# A nanobody against an EthD domain-containing protein

The surface this nanobody covers runs from a helix, through a long loop, to a strand of its target, an EthD domain-containing protein from Actinomycetes. Hydrophobic and acidic side chains lie close together there. All structures and binding effects here are predictions from modelled interfaces, not measurements.

Target: MARAQLIAYVSPSSPQQEEAFNQWYDEVHIPQVVERIPGVVGGNRFRLATAQLVSAAELPARRYLAVYELDTDDLQSLANRLAEALGDGTLDITDAIDMTDQAPVLHFYEPV

Starting nanobody: QVQLVESGGGSVQAGGSLRLSCAASGSILGILNGGWFRQAPGKEREGVAALLPGYGITYYANSVKGRFTVSLDNAKNTVYLQMNSLKPEDTALYYCAAIVATEDEYGQRKYSNYWGQGTQVTVSA

This is the structural model for those sequences.
């Protein structure tokens, strides 16, 4: 069973947009990715905690994390489909996500 | 209103090259993401190439890697697809899609997805 993950580091576009960012991400984005991208079976969101082992200067700049669980026998095909979906209207878009200074970072991980 | 207009399609012999252009017309702030899709008769539309600078992604379908190059000219608000070493299998109607930033009636930035009408590419054996 393939149990790969997609890790997305993201930031709201501004402090004023943070509430809208969280609401949109929870109510729209996660459900759409799970529903519309074949092989995505779930997603959970996290915020950078205040509890840390290191100083603030060593923490990630992007304060939000989305972790998607993936069940696929062709991870690259899933990644390609996601790239298409991000640009073809399959997934809704929002101006509440920072797309410039702290643009999303998306990485795929596979089990060891 | 924003429109995406493709150009550069046509007929070419196998092994030839074409360059497709997708120009965003209208009052826009810029193109955020751009991509190319194609559909051959009787087949489903498939992604060909995409440039998603905000995500740090440049994507190519396996069937076109090494032969096609996608690029964006922000000064001209135009997405390009350079197609080299063309094969009969590349024959299709090619569509441009882009996420475009505009300014709404209140002066606020807005992102919207747009599609072009398509341009035909025909590759003869």
């Amino acid at each position: 069973m393939a149990r790969a993950q997609l890790i997305a580091y993201v930031s709201p576009s501004s402090p004023q947009q943070e509430e809208a960012f969280n609401q949109w991400y929870d109510e729209v984005h996660i459900p759409q990715v799970v529903e519309r991208i074949p092989g995505v079976v779930g997603g959970n969101r996290f915020r950078l905690a205040t509890a840390q082992l290191v100083s603030a200067a060593e923490l990630p700049a992007r304060r939000y994390l989305a972790v998607y669980e993936l069940d696929t026998d062709d991870l690259q095909s899933l990644a390609n489909r996601l790239a298409e979906a991000l640009g073809d209207g399959t997934l809704d878009i929002t101006d509440a996500i920072d797309m410039t200074d702290q643009a999303p970072v998306l990485h795929f991980y596979e089990p060891v | 209103q924003v429109q995406l207009v493709e150009s550069g399609g046509g007929s070419v012999q196998a092994g030839g090259s074409l360059r497709l252009s997708c120009a965003a017309s209208g009052s826009i702030l810029g193109i955020l993401n751009g991509g190319w899709f194609r559909q051959a008769p009787g087949k489903e539309r498939e992604g060909v190439a995409a440039l998603l600078p905000g995500y740090g992604i440049t994507y190519y379908a396996n069937s076109v890697k090494g032969r096609f190059t996608v690029s964006l000219d922000n000064a001209k608000n135009t997405v390009y697809l350079q197609m080299n070493s063309l094969k009969p299998e590349d024959t299709a109607l090619y569509y441009c899609a882009a996420i475009v930033a505009t300014e709404d009636e209140y002066g606020q930035r807005k992102y919207s997805n747009y599609w072009g009408q398509g341009t035909q590419v025909t590759v003869s054996a």

Numbering is sequential along each chain, rather than by an antibody scheme. Edits are always in the nanobody, and each mutant is built from and compared with the current lead, initially the starting sequence.

## Y55R + Y59T

Problem: What happens when two CDR2 tyrosines are replaced by Y55R + Y59T?

Solution: Predicted binding is reduced. In the lead, Tyr55 rests on the target's Leu86, Met99, Pro104 and Leu106, while Tyr59 lies against Asn80, Ala83 and Glu84 and hydrogen-bonds to Glu84. The mutant cannot be placed reliably, but arginine probably suits that hydrophobic patch poorly, and threonine has less reach than tyrosine.

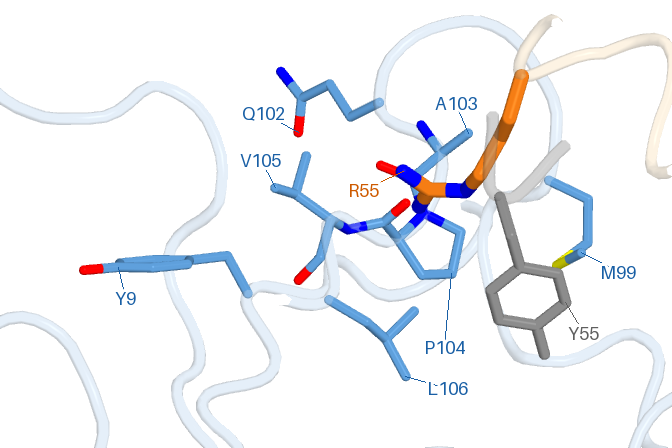
Y55R is overlaid on the lead's pose near target Met99, Pro104 and Leu106, with the old side chain gray, the new one orange and target residues blue. Only one of the repeated predictions is pictured each time, with dashes for its possible hydrogen bonds; the text goes by what most predictions agree on, which may be fewer bonds.

## N33L + L52F + Y59L + I99N

Problem: How does N33L + L52F + Y59L + I99N, spanning all three CDRs, fare?

Solution: It is predicted to impair binding. The lead's Asn33 grazes target Leu86, Leu52 meets Ala83 and Leu86, and Ile99 meets Ile93. The new arrangement is uncertain. Phenylalanine may crowd the helix, asparagine gives up hydrophobic surface, and Leu59 cannot make tyrosine's hydrogen bond.

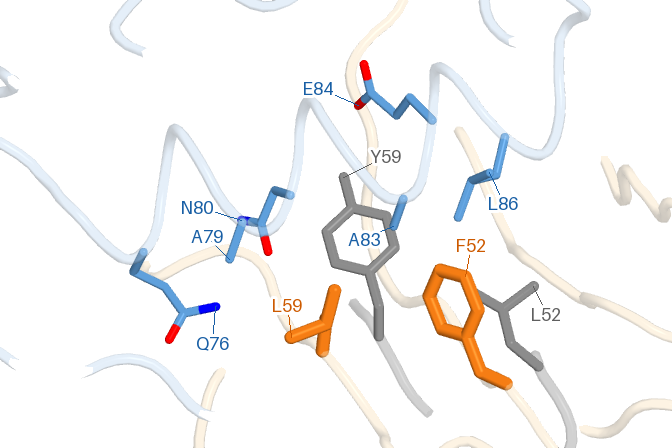
Y59L and L52F are shown with target Asn80, Ala83, Glu84 and Leu86.

## L52D + I99N

Problem: What does L52D + I99N do in CDR2 and CDR3?

Solution: Predicted binding is reduced, with no dependable pose. Both original side chains touch nonpolar target residues: Ala83 and Leu86 for Leu52, Ile93 for Ile99. Polar replacements would likely shed water there without finding partners.

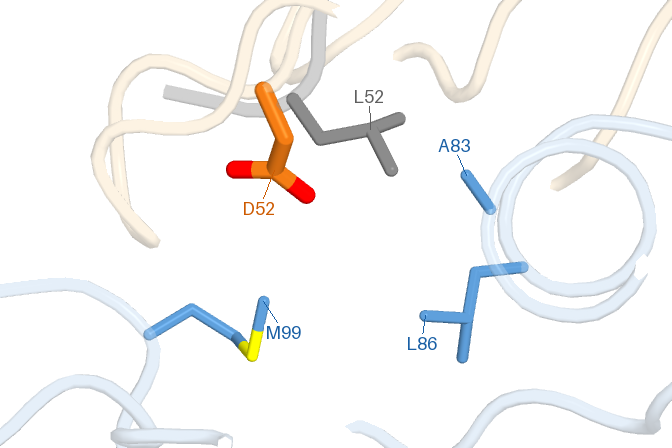
L52D is overlaid on the lead's pose beside target Ala83, Leu86 and Met99.

## Y55N + S112T

Problem: How does Y55N + S112T, in CDR2 and CDR3, compare?

Solution: This pair is predicted to impair binding. Small, polar asparagine probably cannot cover the target's Leu86, Met99, Pro104 and Leu106 as Tyr55 does. The nanobody's Ser112 only brushes target Ile93, and the uncertain model leaves threonine's role unknown.

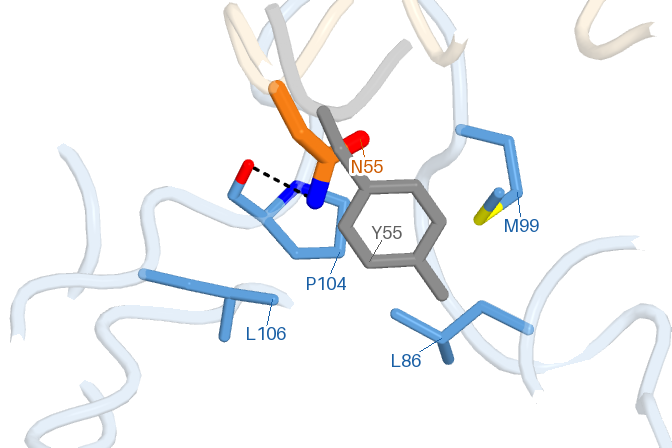
Y55N is shown with target Leu86, Met99, Pro104 and Leu106.

## R109Y + S112F

Problem: What follows from adding aromatic rings to CDR3 with R109Y + S112F?

Solution: Predicted binding is reduced. The lead's Arg109 and Ser112 make only glancing contact with target Asp95 and Ile93, respectively, and the rings have no trustworthy placement. Removing a positive charge near an acidic loop may contribute.

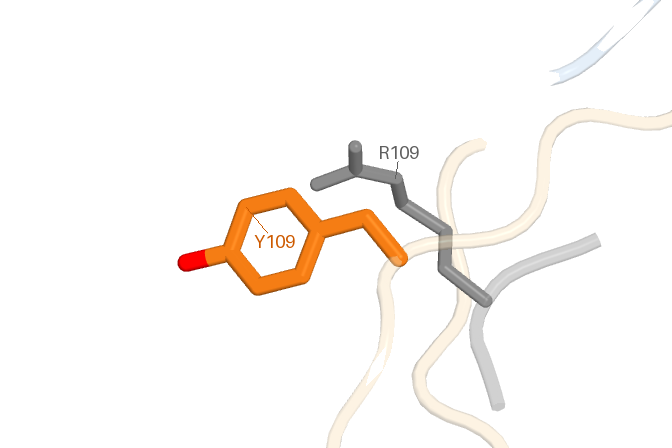
R109Y is shown with no target residue close enough to draw.

## R109Y + S112I

Problem: What if position 112 takes a branched side chain instead, in R109Y + S112I?

Solution: The mutant is again predicted to impair binding, and its pose is unresolved. Isoleucine could in principle pair with target Ile93, but it brings no rescue. Suspicion falls on the shared R109Y, although both mutants also enlarge Ser112.

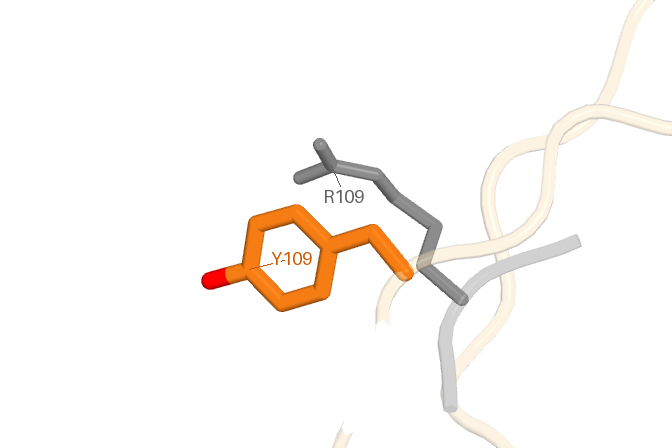
R109Y appears without any target residue in drawing range.

## G54T + Y55L + Y59T + I99Y

Problem: How does G54T + Y55L + Y59T + I99Y, mostly in CDR2, perform?

Solution: Predicted binding is reduced. The lead's Gly54 skims target Met99, Ala103 and Pro104, perhaps leaving little room for threonine. Two tyrosine rings are also removed, while a new one replaces Ile99 beside target Ile93. Without a reliable pose, the causes cannot be separated.

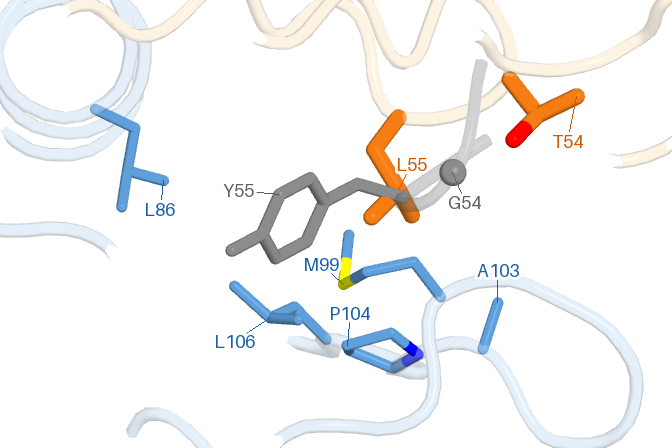
Y55L and G54T are shown with target Leu86, Met99, Ala103, Pro104 and Leu106.

## Y59F + R109Y

Problem: What is the effect of Y59F + R109Y, in CDR2 and CDR3?

Solution: It is predicted to impair binding, and the interface is poorly defined. Phe59 keeps the ring but lacks the hydroxyl for hydrogen bonding to target Glu84. Since R109Y again removes the charge near Asp95, the hydroxyl's value remains unsettled.

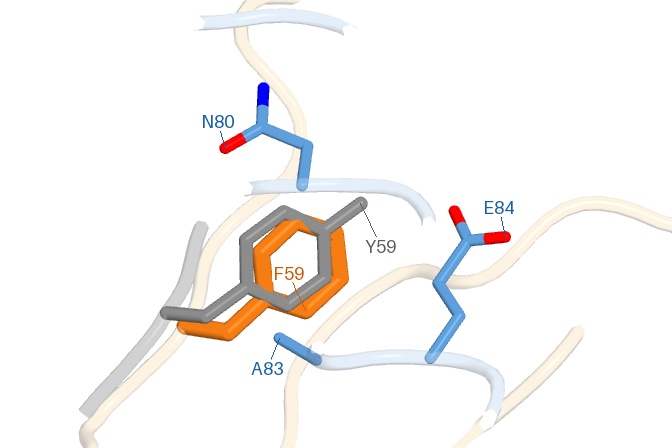
Y59F is shown with target Asn80, Ala83 and Glu84.

## G30E + Q108E

Problem: What comes of adding glutamates to CDR1 and CDR3 with G30E + Q108E?

Solution: Predicted binding is improved, and this mutant becomes the current lead. Neither original residue has a steady target contact. Glu30 now just reaches target Thr100, Glu108 still has no consistent partner, and the nanobody's Asn113 loses its hydrogen bond to the Gly87 backbone. These contacts do not explain the gain.

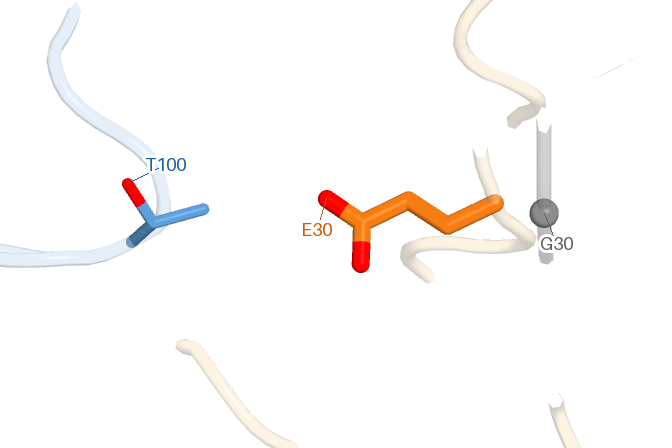
G30E is shown with target Thr100.

## L52E + Y59I + Y111R + N113D

Problem: How does L52E + Y59I + Y111R + N113D, in CDR2 and CDR3, fare?

Solution: Predicted binding is greatly reduced, and no clear pose emerges. In the current lead, Leu52 sits against target Leu86, Tyr59 against Asn80 and Ala83, and Tyr111 against Thr94, Asp95 and Met99. Charges at 52 and 111 probably disturb that packing, while Asp113 may be repelled by target Asp88, which Asn113 grazes.

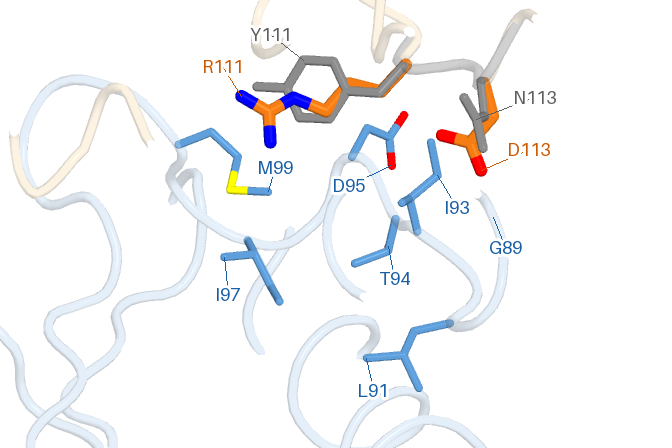
Y111R and N113D are overlaid on the lead's pose near target Gly89, Ile93, Asp95 and Met99.

## Y55F + I57Y

Problem: What does Y55F + I57Y do within CDR2?

Solution: These edits are predicted to impair binding. Phe55 retains a ring for the hydrophobic patch, whereas tyrosine adds bulk where Ile57 lightly touches target Ala83 and Leu86. Crowding is plausible, but the uncertain pose cannot rule out a role for Tyr55's hydroxyl.

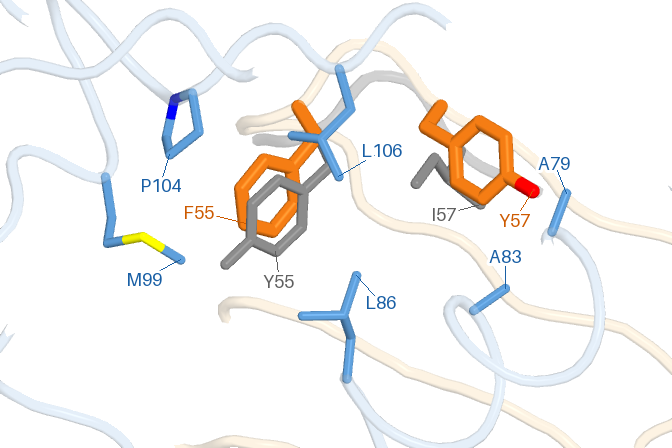
Y55F and I57Y are shown with target Ala83, Leu86, Met99, Pro104 and Leu106.

## Y111K + S112E

Problem: What happens when CDR3 gains opposite charges through Y111K + S112E?

Solution: Predicted binding is reduced, with the placement left in doubt. Lysine might attract target Asp95, but it lacks the flat face that Tyr111 lays against Thr94, Asp95 and Met99. Glu112 also puts a charge where serine borders the target's nonpolar Ile93.

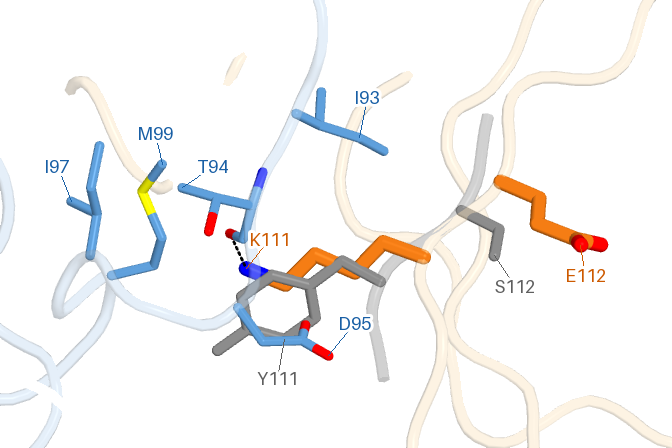
Y111K and S112E are shown with target Ile93, Thr94, Asp95, Ile97 and Met99.

## L32F + N33D + L52F + Y111F

Problem: How does L32F + N33D + L52F + Y111F, across all three CDRs, compare?

Solution: It is predicted to impair binding severely. The lead's Leu32 grazes target Met99, while Asn33 and Leu52 adjoin Leu86. Larger rings and a new charge may fit badly there, and position 111 loses its hydroxyl. No credible pose is available to distinguish these explanations.

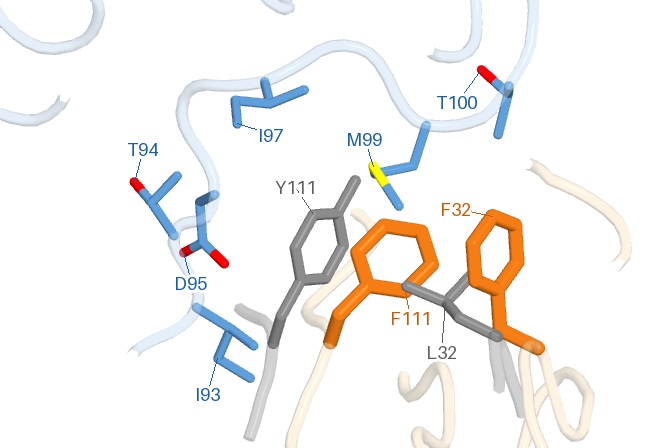
Y111F and L32F are shown with target Thr94, Asp95, Met99 and Thr100.

## L52W + Y55R + Y59W + I99Y

Problem: What results from L52W + Y55R + Y59W + I99Y, in CDR2 and CDR3?

Solution: Predicted binding is sharply reduced, and the mutant has no settled position. Tryptophans may overfill the spaces Leu52 and Tyr59 occupy along the target helix, as may tyrosine beside target Ile93. Arg55 again offers a charge to a hydrophobic patch.

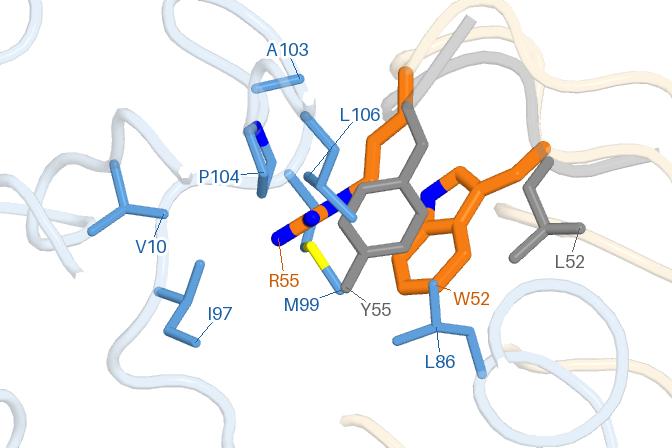
Y55R and L52W are overlaid on the lead's pose near target Leu86, Met99, Pro104 and Leu106.

## Y59N + R109N + Y111Q + N113F

Problem: How does Y59N + R109N + Y111Q + N113F, mostly in CDR3, perform?

Solution: The combination is predicted to impair binding substantially. Amides replace the rings resting on target Ala83 and Met99 and the charge near Asp95. Phenylalanine adds bulk where Asn113 skirts target Gly87, Asp88, Gly89 and Ile93. Lost packing is a likely contributor, though the new contacts are unknown.

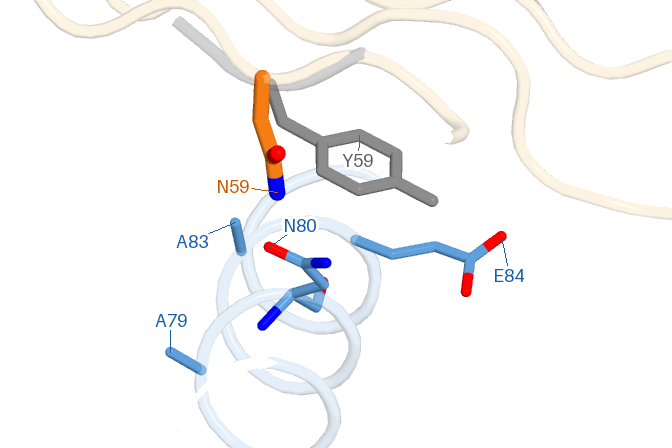
Y59N is overlaid on the lead's pose beside target Asn80, Ala83 and Glu84.

## L32I + N33R + R109K + K110R

Problem: What is the effect of L32I + N33R + R109K + K110R, in CDR1 and CDR3?

Solution: Predicted binding is improved, making this the current lead. Ile32 settles against target Met99, which leucine only grazed. Arg33 reaches beyond asparagine's light touch on Leu86 to lie against Gly87 and hydrogen-bond to the Ala83 backbone. Lys109 trades arginine's faint Asp95 contact for packing and a hydrogen bond with Thr100, plus a salt bridge with Asp101. Arg110 meets Asp95, where lysine had no steady partner.

Elsewhere, the nanobody's Glu30 rests on Thr100 and Tyr111 gains a backbone hydrogen bond with Asp95. Leu52 loses its packing on Leu86, and Tyr55 exchanges Leu86 and Met99 for Ala103. Better pairing with the acidic loop may outweigh those losses, but no edit can be credited alone.

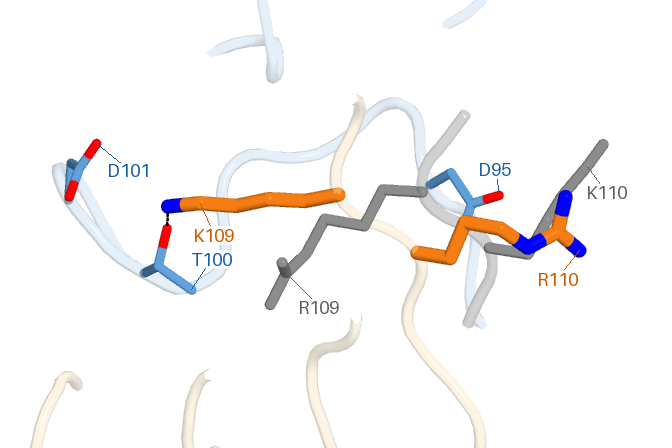
R109K and K110R are shown with target Asp95, Thr100 and Asp101.

## L29S + E30D

Problem: What follows from shortening two CDR1 side chains with L29S + E30D?

Solution: The pair is predicted to improve binding and is carried forward. Position 29 has no steady target contact before or after, and Asp30 keeps glutamate's contact with target Thr100. The pose shifts, however: Arg33 hydrogen-bonds to the Leu86 backbone, Ala50 meets Gly87, and Leu52 regains Leu86. Meanwhile, framework Gly47 loses its backbone hydrogen bond with Glu84, Tyr55 leaves Ala103, and Tyr59 leaves Asn80. The benefit seems indirect, perhaps from reseating on the helix.

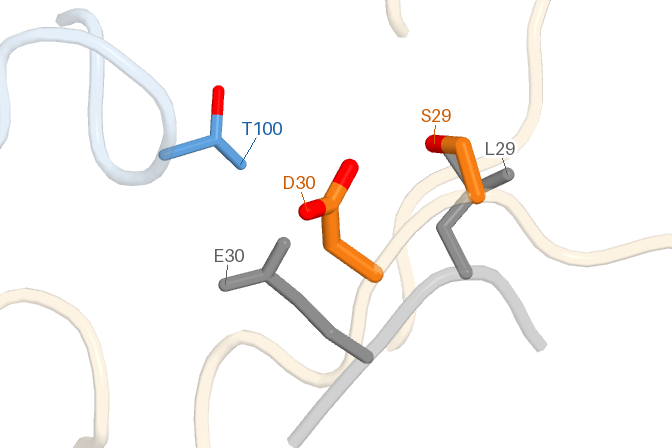
E30D and L29S are shown with target Thr100.

## What this target wants from a binder

The best design overall carries L29S + G30D + L32I + N33R + Q108E + R109K + K110R. Its predicted binding is greatly improved over the start, with moderate confidence in the modelled interface.

Final nanobody: QVQLVESGGGSVQAGGSLRLSCAASGSISDIIRGGWFRQAPGKEREGVAALLPGYGITYYANSVKGRFTVSLDNAKNTVYLQMNSLKPEDTALYYCAAIVATEDEYGEKRYSNYWGQGTQVTVSA

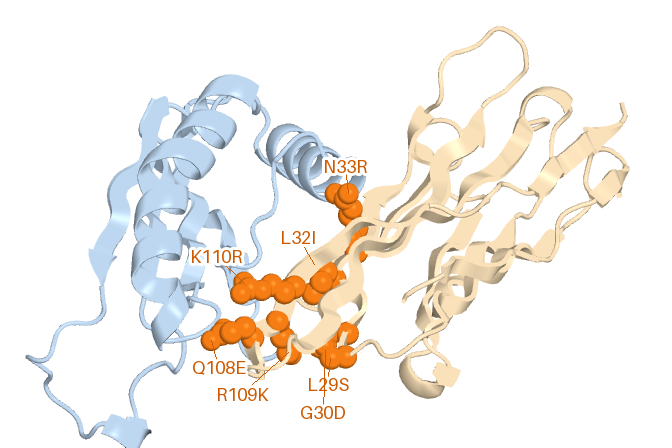
The final complex shows the target in pale blue, the nanobody in pale orange and side chains differing from the start as orange spheres.

The predictions favor keeping a nonpolar and aromatic centre. The nanobody's Tyr55 covers target Leu86, Met99, Pro104 and Leu106, while Ala50, Leu52, Ile57 and Tyr59 line the helix. Ile32 meets Met99, and Tyr111 lies along Ile93, Thr94, Asp95 and Met99, hydrogen-bonding to the Ile97 and Met99 backbone.

Around that centre, they favor polar side chains with enough reach. Arg33 hydrogen-bonds to the target's Leu86 backbone, Lys109 to Thr100 and Glu108 to Ser14. Arg110 forms a salt bridge with Asp95, and a short acid at 30 rests on Thr100.

They disfavor replacing the tyrosines at 55, 59 and 111, putting charge or bulk at 52, making 99 polar or aromatic, enlarging 112, and removing the positive charge at 109. Because every mutant combines edits, these preferences remain inferences rather than isolated effects.